Target, the DNA binding domain-containing methylated-DNA-[protein]-cysteine S-methyltransferase protein of a Bacteroidales bacterium: MTPIMDTDRNWIVVRIDGKLAGISKDYGRLAEISARITPESRHQDTLKRRKSARQQGGLPYGEISAKAVTFEEVLALRESAVWDDFILFGTDFQKRVWKTLWELTHPDSSPSDPAGHDPHIARLVSYSDFAGLCENRAGVRAVAHAVGLNPLPVVIPCHLVVPKEAIDKIREIQRKAETTLFRGEDLCRTSILRDQTIDFGDYALGRALKRSLISNDIAE

Starting design, an 85-residue minibinder: MSSESPDETKLRISDEESFEKLVELVREAIRILRESRGNSEEREELIRFVIVIIIALALVAEDPEQREEFKELAKEAVELLRKFQ

The predicted pose of the binder on its target:
């Protein structure tokens, strides 16, 4: 497996008053996400903050920064970030979806399941099972749409939500690995990276990157 | 305001006058970029700067019609950036 190693500063991190607001390789996607925030939640927060800032002579957010970084720096953010480092704009439903994604790699897990992590299956979840985790009322399509609007990809791991068929194929690969003399970990990682018949679904930053992120997360 | 380093752009939007000036700046920058052709690092940096301004404007804008304008301006800026590769 080839690790994602890129020393070029091709990633953009957007911060608002020091909090993480956006991550992408695509400036257009960052602008689109910013413009697509739902009017109800953002509009009310914006109006409240504008009225307060107007009394103090300023706009509500103060400082916005965009910094070019390497992918390794994005991965370092993934390792160090906590939920309170984020400033996320969206409906309550969208924020619940993004929080549920975050919890896939940061569970409030019971101490009774210390081995709940399977390094070969990086907590992959189908869209329908993930919709269940998000309180199912909005349906699978609405959940999938919110997953695609994730403003902090890689750090909030939307790449872990995949079609059920991909999970079924990975289980078959694992089953075959268990019947051979090879180590299952090496076989699974190599098979996932090279098996182009496994469709992990769409990804805002491209299908190739999604596959690489999944492959790396399984090896860990 | 201007970036403190080549890898970082920082903007402070402190009042409605600053907001309006940035909207006009973005409109003018895109007009200039549309009329000038070529593929240079200076042009790429200007386009990236314009996109950061559009992101900042979209984050503070409350008017849905302005948000649609910023979305269209962002699409145009991305098309200009894509030509650079």
């Amino acid at each position: 497996m080839t690790p994602i190693m890129d020393t070029d500063r091709n990633w953009i991190v957007v911060r608002i008053d020091g909090k993480l607001a956006g991550i992408s390789k695509d400036y257009g996607r960052l602008a689109e996400i910013s413009a697509r925030i739902t009017p109800e939640s953002r509009h009310q927060d914006t109006l409240k903050r504008r009225k307060s800032a107007r009394q103090q002579g300023g706009l509500p957010y103060g400082e916005i920064s965009a910094k070019a970084v390497t992918f390794e720096e994005v991965l370092a953010l993934r390792e160090s970030a906590v939920w309170d480092d984020f400033i996320l704009f969206g409906t309550d439903f969208q924020k619940r979806v993004w929080k549920t994604l975050w919890e896939l790699t940061h569970p409030d897990s019971s101490p009774s399941d210390p081995a709940g992590h399977d390094p070969h299956i990086a907590r992959l979840v189908s869209y329908s099972d993930f919709a269940g985790l998000c309180e199912n009322r909005a349906g699978v399509r609405a959940v999938a749409h919110a997953v695609g609007l994730n403003p902090l990809p890689v750090v909030i791991p939307c790449h872990l939500v995949v079609p059920k068929e991909a999970i079924d194929k990975i289980r078959e690969i694992q089953r075959k690995a268990e019947t051979t003399l090879f180590r299952g970990e090496d076989l699974c990682r190599t098979s996932i990276l090279r098996d182009q018949t496994i469709d992990f679904g769409d990804y805002a930053l491209g299908r190739a990157l999604k596959r690489s992120l999944i492959s790396n997360d399984i090896a860990e | 305001m201007s970036s403190e380093s080549p890898d970082e752009t920082k903007l402070r939007i402190s009042d409605e006058e600053s907001f309006e000036k940035l909207v006009e700046l973005v409109r003018e920058a895109i007009r200039i970029l549309r009329e000038s052709r070529g593929n240079s690092e200076e042009r790429e940096e200007l386009i990236r700067f314009v996109i950061v301004i559009i992101i900042a404007l979209a984050l503070v804008a409350e008017d849905p019609e302005q948000r649609e304008e910023f979305k269209e301006l962002a699409k145009e800026a991305v098309e200009l950036l894509r030509k650079f590769q």

The site has two parts. The binder's strand and flanking loops, residues 7 to 14, run along the target from Leu59 to Ala68, pairing backbone to backbone. Beside them, the binder's second helix covers a largely hydrophobic patch including target Ile16, Tyr27, Leu30, Ala31, Ile64 and Phe89, with target Arg42 and Arg50 near the helix's end. All structures and effects on binding described here come from computation, not experiment. Changes are always made in the binder.

## Design 1: p.Glu8Asp

Glu8, in the binder's strand, packs against target Lys67. The predicted call on p.Glu8Asp: worse. The complex cannot be modelled with confidence. Aspartate keeps the charge, so its shorter reach or lower strand propensity may be responsible. The starting design remains the running best.

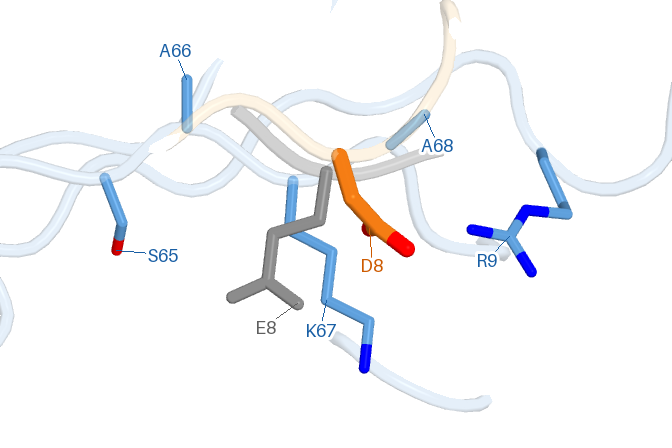
Close-up of p.Glu8Asp near target Ser65 and Lys67, with the old side chain gray, the new one orange and target residues blue. Here and below, any dashes link polar atoms that lie close in one sampled model; the text counts only contacts that most of the models share.

## Design 2: p.Leu59Glu

Leu59, late in the second helix, packs against target Ile16, Ser34 and Phe89 and hydrogen-bonds through its backbone to target Arg42. Computationally, the binder carrying p.Leu59Glu binds unfavorably compared with the running best. No reliable pose emerges, plausibly because burying a carboxylate among hydrophobic side chains is costly. The change is dropped.

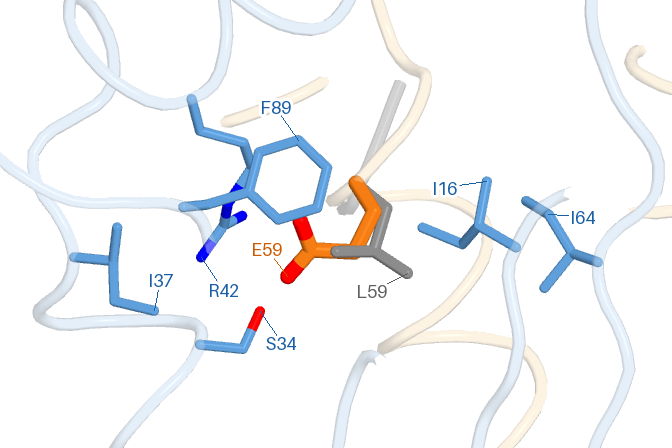
p.Leu59Glu with target Ile16, Ser34, Arg42 and Phe89.

## Design 3: p.Ala61Trp

Ala61, in the loop after that helix, only grazes target Arg42. In this model, p.Ala61Trp appears to leave the binder worse at binding the target. Its placement becomes uncertain; the loop may lack room for an indole ring. Alanine stays.

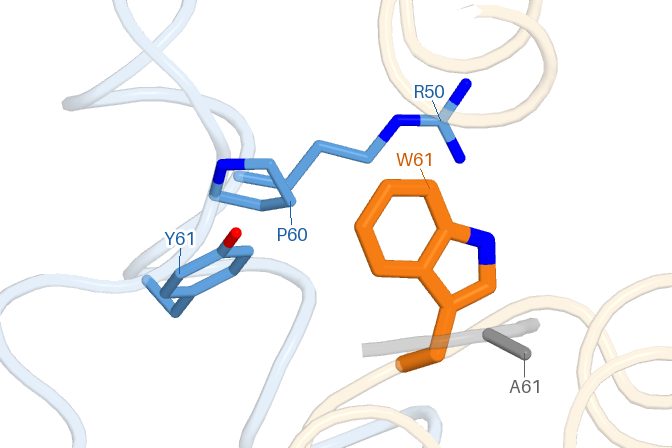
p.Ala61Trp with target Arg50, Pro60 and Tyr61.

## Design 4: p.Ser14Ala

Ser14, in the loop after the strand, makes a backbone hydrogen bond with target Leu59. For p.Ser14Ala, the predicted call is worse, with no dependable pose. Alanine could make the same bond, so the contacts do not explain the loss. Serine stays.

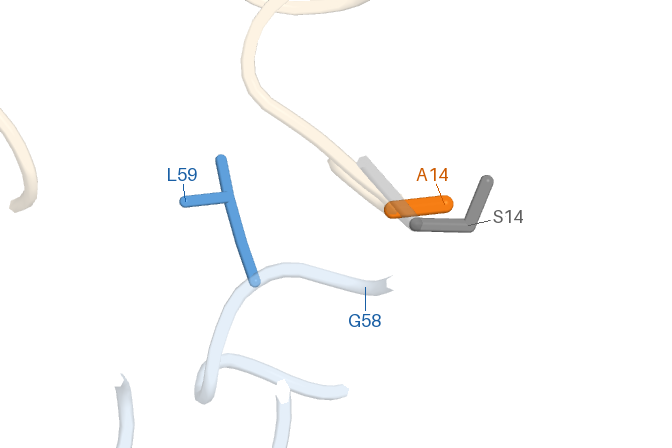
p.Ser14Ala with target Gly58 and Leu59.

## Design 5: p.Glu16Trp/p.Val78Leu

Loop residue Glu16 brushes target Arg50, while Val78, in the third helix, rests on target Gly28. The binder carrying p.Glu16Trp/p.Val78Leu is computed to bind less favorably than the running best, and its position is unresolved. Both side chains grow and either could crowd the interface, but their effects cannot be separated. Neither is kept.

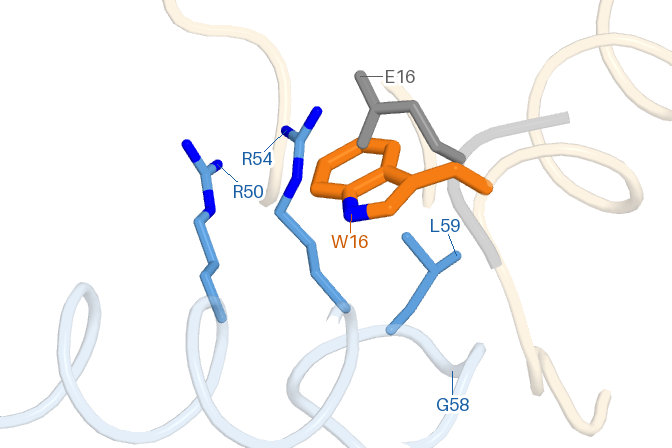
p.Glu16Trp with target Arg50, Arg54 and Leu59.

## Design 6: p.Leu11Glu/p.Leu59Ile

Strand residue Leu11 pairs its backbone with target Ile64, and Leu59 lies against target Ile16, Ser34 and Phe89. In the model, p.Leu11Glu/p.Leu59Ile appears to weaken binding. No trustworthy pose is found. A charge near target Ile64 or a β-branched residue in the helix could each be the cause. Both changes are discarded.

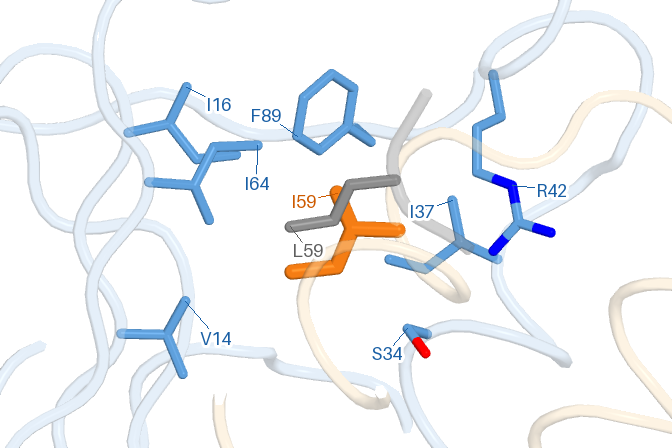
p.Leu59Ile with target Ile16, Ser34, Ile64 and Phe89.

## Design 7: p.Leu59Met

Here Leu59, with its contacts to target Ile16, Ser34 and Phe89, changes alone. The predicted call on p.Leu59Met: no real difference. Methionine packs against target Ala21, Leu30 and Ser34, and binder Ala58 loses its backbone bond to target Arg42. A flexible hydrophobic chain seems able to find alternative packing here, as glutamate apparently cannot. Leucine is retained.

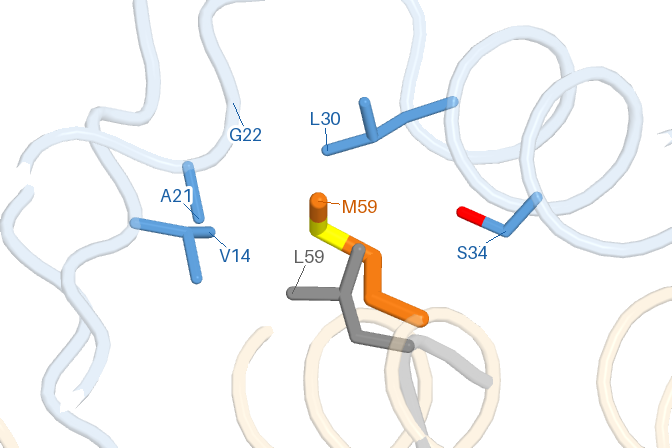
p.Leu59Met with target Ala21, Leu30 and Ser34, the old binder laid onto the new pose.

## Design 8: p.Asp7Phe

Asp7, just before the strand, forms a salt bridge with target Arg9 and a backbone bond with target Ala68. Computationally, the binder carrying p.Asp7Phe compares favorably with the running best. Phenylalanine keeps the backbone bond and packs against that arginine, while binder Phe19 gains target Tyr61 and a few helix contacts lapse. An aromatic face against arginine may be worth more than an exposed salt bridge. This becomes the running best.

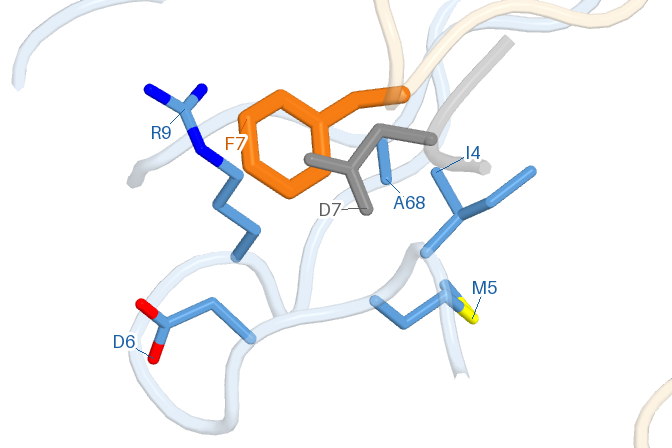
p.Asp7Phe with target Asp6, Arg9 and Ala68.

## Design 9: p.Ser14Pro

Ser14 now only skims target Leu59 and Tyr61. In this model, p.Ser14Pro appears to leave binding no better or worse. Proline lightly touches the same residues and target Pro60. The hydroxyl thus seems dispensable here, and given the earlier alanine result, loop shape may matter more. The change is not adopted.

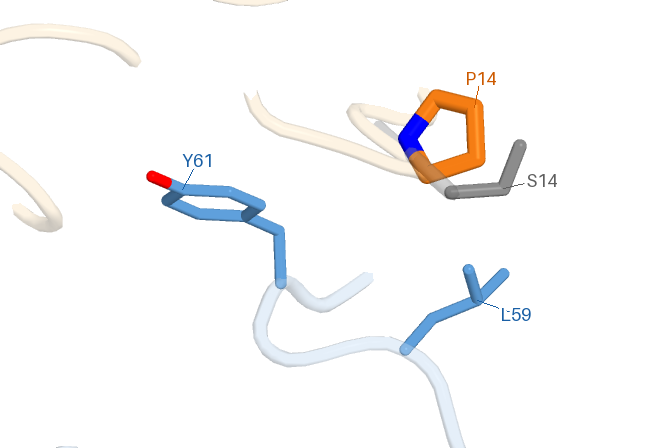
p.Ser14Pro with target Leu59 and Tyr61.

## Design 10: p.Lys10Asp/p.Ser14Ala

Strand residue Lys10 lightly touches target Glu63, Ile64 and Ser65, and Ser14 skims target Leu59 and Tyr61. The predicted call on p.Lys10Asp/p.Ser14Ala: far worse, without a credible pose. Aspartate suits strands poorly and could repel target Glu63, but p.Ser14Ala was already unfavorable alone, so the blame is unclear. Neither change is kept.

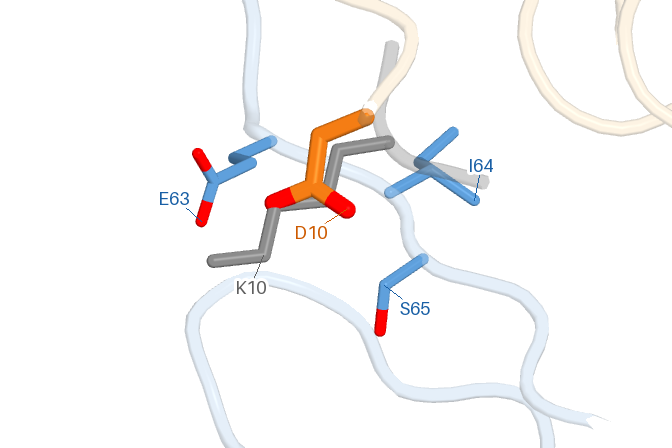
p.Lys10Asp with target Glu63, Ile64 and Ser65, the variant laid onto the earlier design's pose.

## Design 11: p.Thr9Val

Thr9, within the strand, pairs its backbone with target Ala66. The binder carrying p.Thr9Val is computed to bind more favorably than the running best. The pairing persists and the pose shifts: binder Ile55 and Leu59 gain target Ile64 and Tyr61 respectively, while binder Phe7 leaves target Arg9. Valine adds no contact itself, so it may act by stabilizing the strand with a nonpolar, β-branched side chain. This is the new running best.

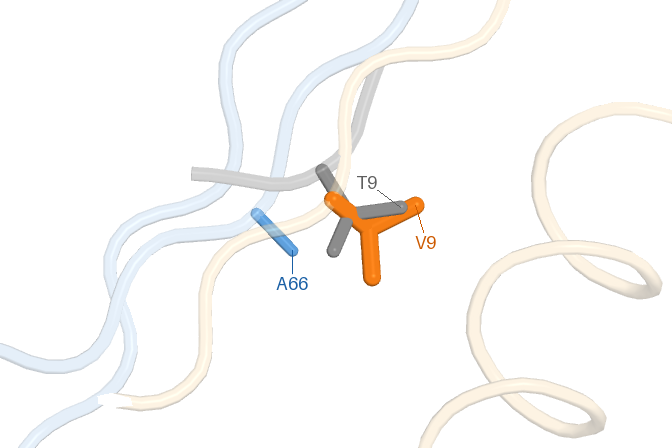
p.Thr9Val with target Ala66.

## Design 12: p.Phe7Leu/p.Glu62Ala

Phe7 holds its backbone bond to target Ala68, and Glu62, in the loop after the second helix, forms a salt bridge with target Arg54. In the model, p.Phe7Leu/p.Glu62Ala appears to leave the binder far worse at binding. Leucine keeps the bond and packs against target Ala68, but alanine makes no lasting contact, and the pose moves. The lost salt bridge is a plausible cause, though the missing ring may also count. Both changes are dropped.

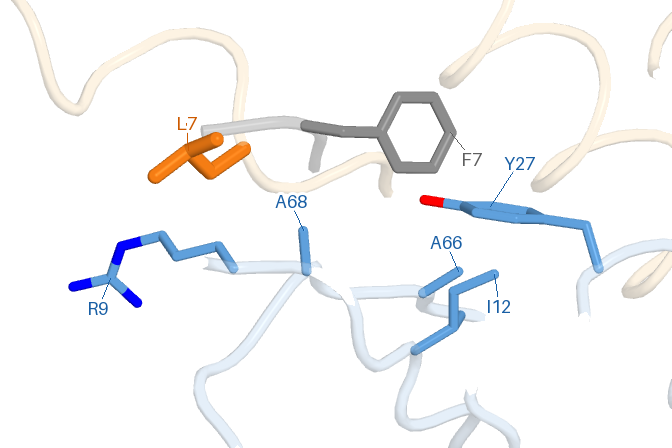
p.Phe7Leu with target Arg9, Tyr27 and Ala68.

## Design 13: p.Glu44Arg/p.Leu81Ile

Glu44, in the second helix, has no persistent target contact; Leu81, in the third, packs against target Tyr27. The predicted call on p.Glu44Arg/p.Leu81Ile: far better. Arginine hydrogen-bonds to the backbone of target Asp6, and both new side chains pack against target Tyr27. The pose shifts, with binder Lys10 bridging to target Glu63 and binder Ile13 pairing with target Gly62. Arginine's reach and charge probably suit this acidic edge, but neither change is tested alone. Both enter the running best.

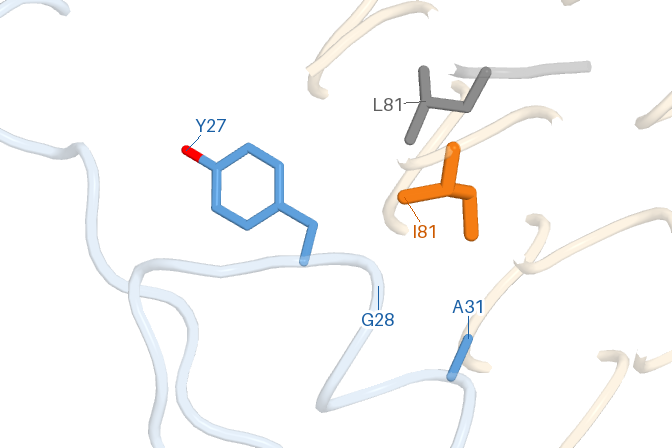
p.Leu81Ile with target Tyr27, Gly28 and Ala31.

## Design 14: p.Ile55Lys/p.Ala58Phe

In the second helix, Ile55 packs against target Ile64, and Ala58 against target Ser34 and Ile37. Computationally, the binder carrying p.Ile55Lys/p.Ala58Phe binds much less favorably than the running best. No pose is convincing. A buried charge or a large ring in a tight space could each disrupt the helix's fit. Neither is carried forward.

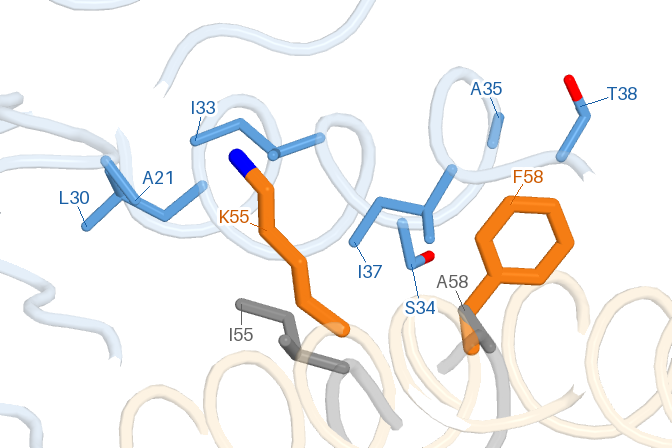
p.Ile55Lys/p.Ala58Phe with target Leu30, Ser34 and Ile37, the variant laid onto the earlier design's pose.

## Design 15: p.Ile13Leu/p.Ile81Leu

Ile13, just past the strand, packs against target Tyr61 and Ile64 and pairs with target Gly62; Ile81 rests on target Tyr27. In this model, p.Ile13Leu/p.Ile81Leu appears to weaken binding greatly. The pose shifts, with binder Leu13 losing target Tyr61 and binder Leu81 losing steady contact altogether. Since size and hydrophobicity are unchanged, side-chain shape probably matters at one or both positions. The isoleucines stay.

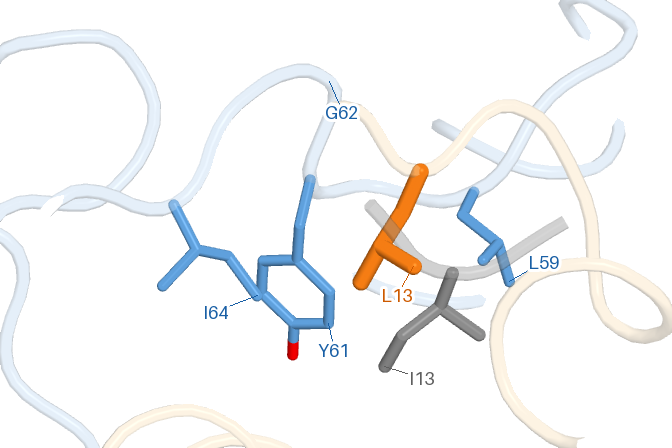
p.Ile13Leu with target Tyr61, Gly62 and Ile64.

## Design 16: p.Ala58Ile

Ala58 sits against target Ser34 and Ile37. For p.Ala58Ile, the predicted call is far worse. Isoleucine retains only target Ile37, the pose moves, and binder Arg12 and Ile13 lose their bonds to target Glu63 and Gly62. Extra bulk probably displaces the helix and disturbs the strand, which would also fit the phenylalanine result. Alanine is kept.

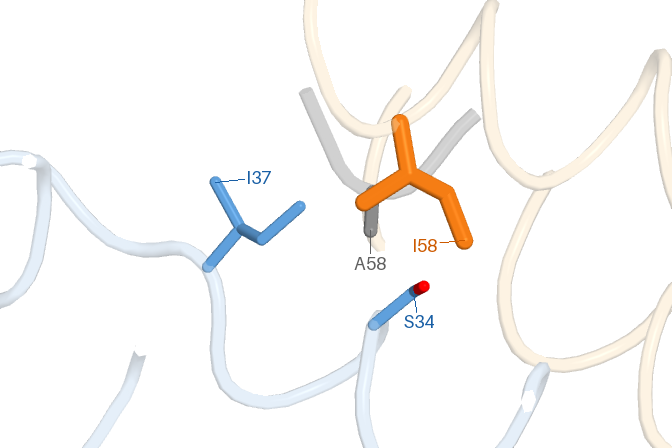
p.Ala58Ile with target Ser34 and Ile37.

## Design 17: p.Phe7Met/p.Leu11Gly

Phe7 now packs against target Asp6 and Arg9 while bonding to target Ala68, and Leu11 pairs with target Ile64. The binder carrying p.Phe7Met/p.Leu11Gly is computed to bind comparably to the running best. Both backbone bonds survive, and methionine packs against target Arg9 and Ala68. This suggests that position 7 need not be aromatic and position 11 contributes mainly backbone, although the changes might offset each other. The running best stands.

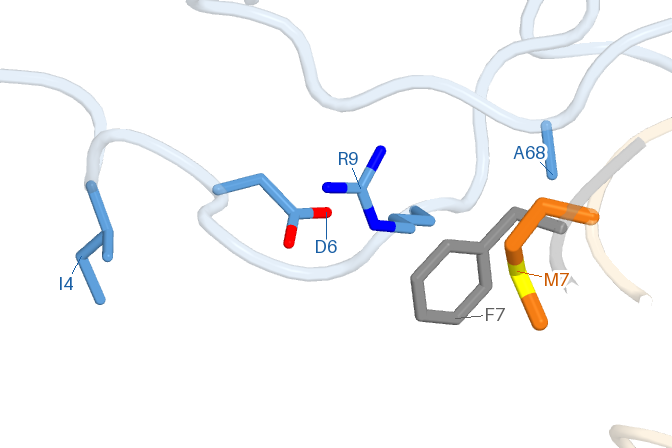
p.Phe7Met with target Asp6, Arg9 and Ala68.

## Design 18: p.Arg82Gln

Arg82, in the third helix, forms salt bridges with target Asp26 and Glu32 and packs against target Gly28. In the model, p.Arg82Gln appears to leave binding about the same. Glutamine only brushes target Gly28 and Glu32, and binder Lys10 loses its bridge to target Glu63. These bridges may be exposed enough that water largely replaces them. Arginine is retained.

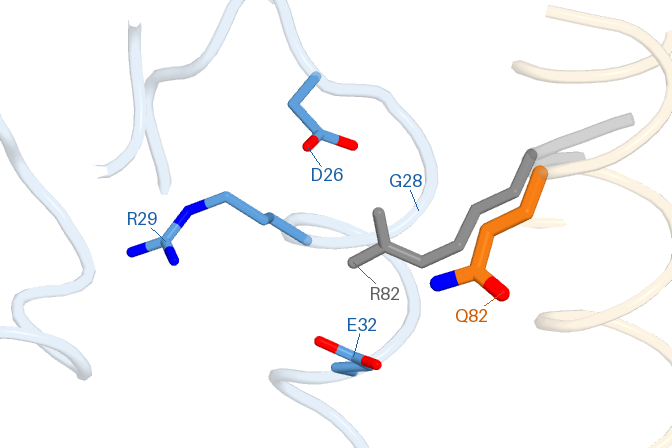
p.Arg82Gln with target Asp26, Gly28 and Glu32.

## The overall best design

Design 13, carrying p.Asp7Phe/p.Thr9Val/p.Glu44Arg/p.Leu81Ile, is the overall best. It is predicted to bind far better than the starting design, with a confidently modelled interface.

Final sequence: MSSESPFEVKLRISDEESFEKLVELVREAIRILRESRGNSEERRELIRFVIVIIIALALVAEDPEQREEFKELAKEAVELIRKFQ

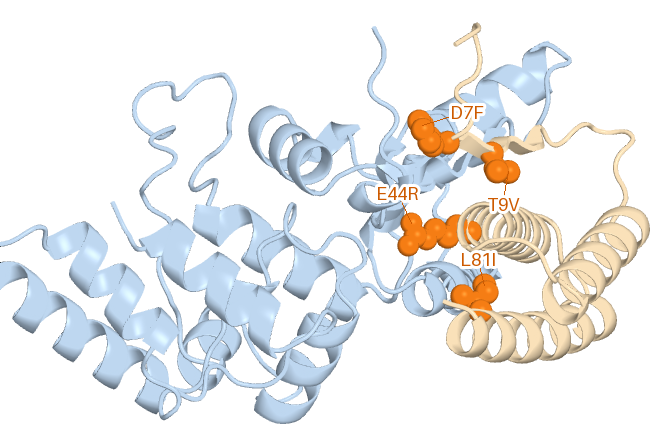
The whole final complex, target pale blue and binder pale orange, with side chains that differ from the start as orange spheres.

## What this target wants

The predictions favor a strand whose backbone pairs with target Ala68, Ala66, Ile64 and Gly62 through binder positions 7, 9, 11 and 13. They prefer phenylalanine to aspartate at 7, valine to threonine at 9, and glutamate to aspartate at 8. Binder Lys10 and Arg12 complement target Glu63.

On the second helix, the modelled interface rests on hydrophobic residues at 51, 52, 55 and 59, with leucine or methionine acceptable at 59, and on a small residue at 58 facing target Ser34 and Ile37. Arg44 and Ile81 are favored as a pair around target Tyr27. Ile13 and the acidic Glu62, which ends up bridging to target Arg42, are worth keeping, though both were changed only in combinations. The salt bridges of binder Arg82 appear optional.

The predictions argue against a negative charge at 59, bulk at 58, tryptophan at 61 and alanine at 14. Less certainly, because the evidence comes from paired changes, they also discourage acids at 10 and 11 and lysine at 55.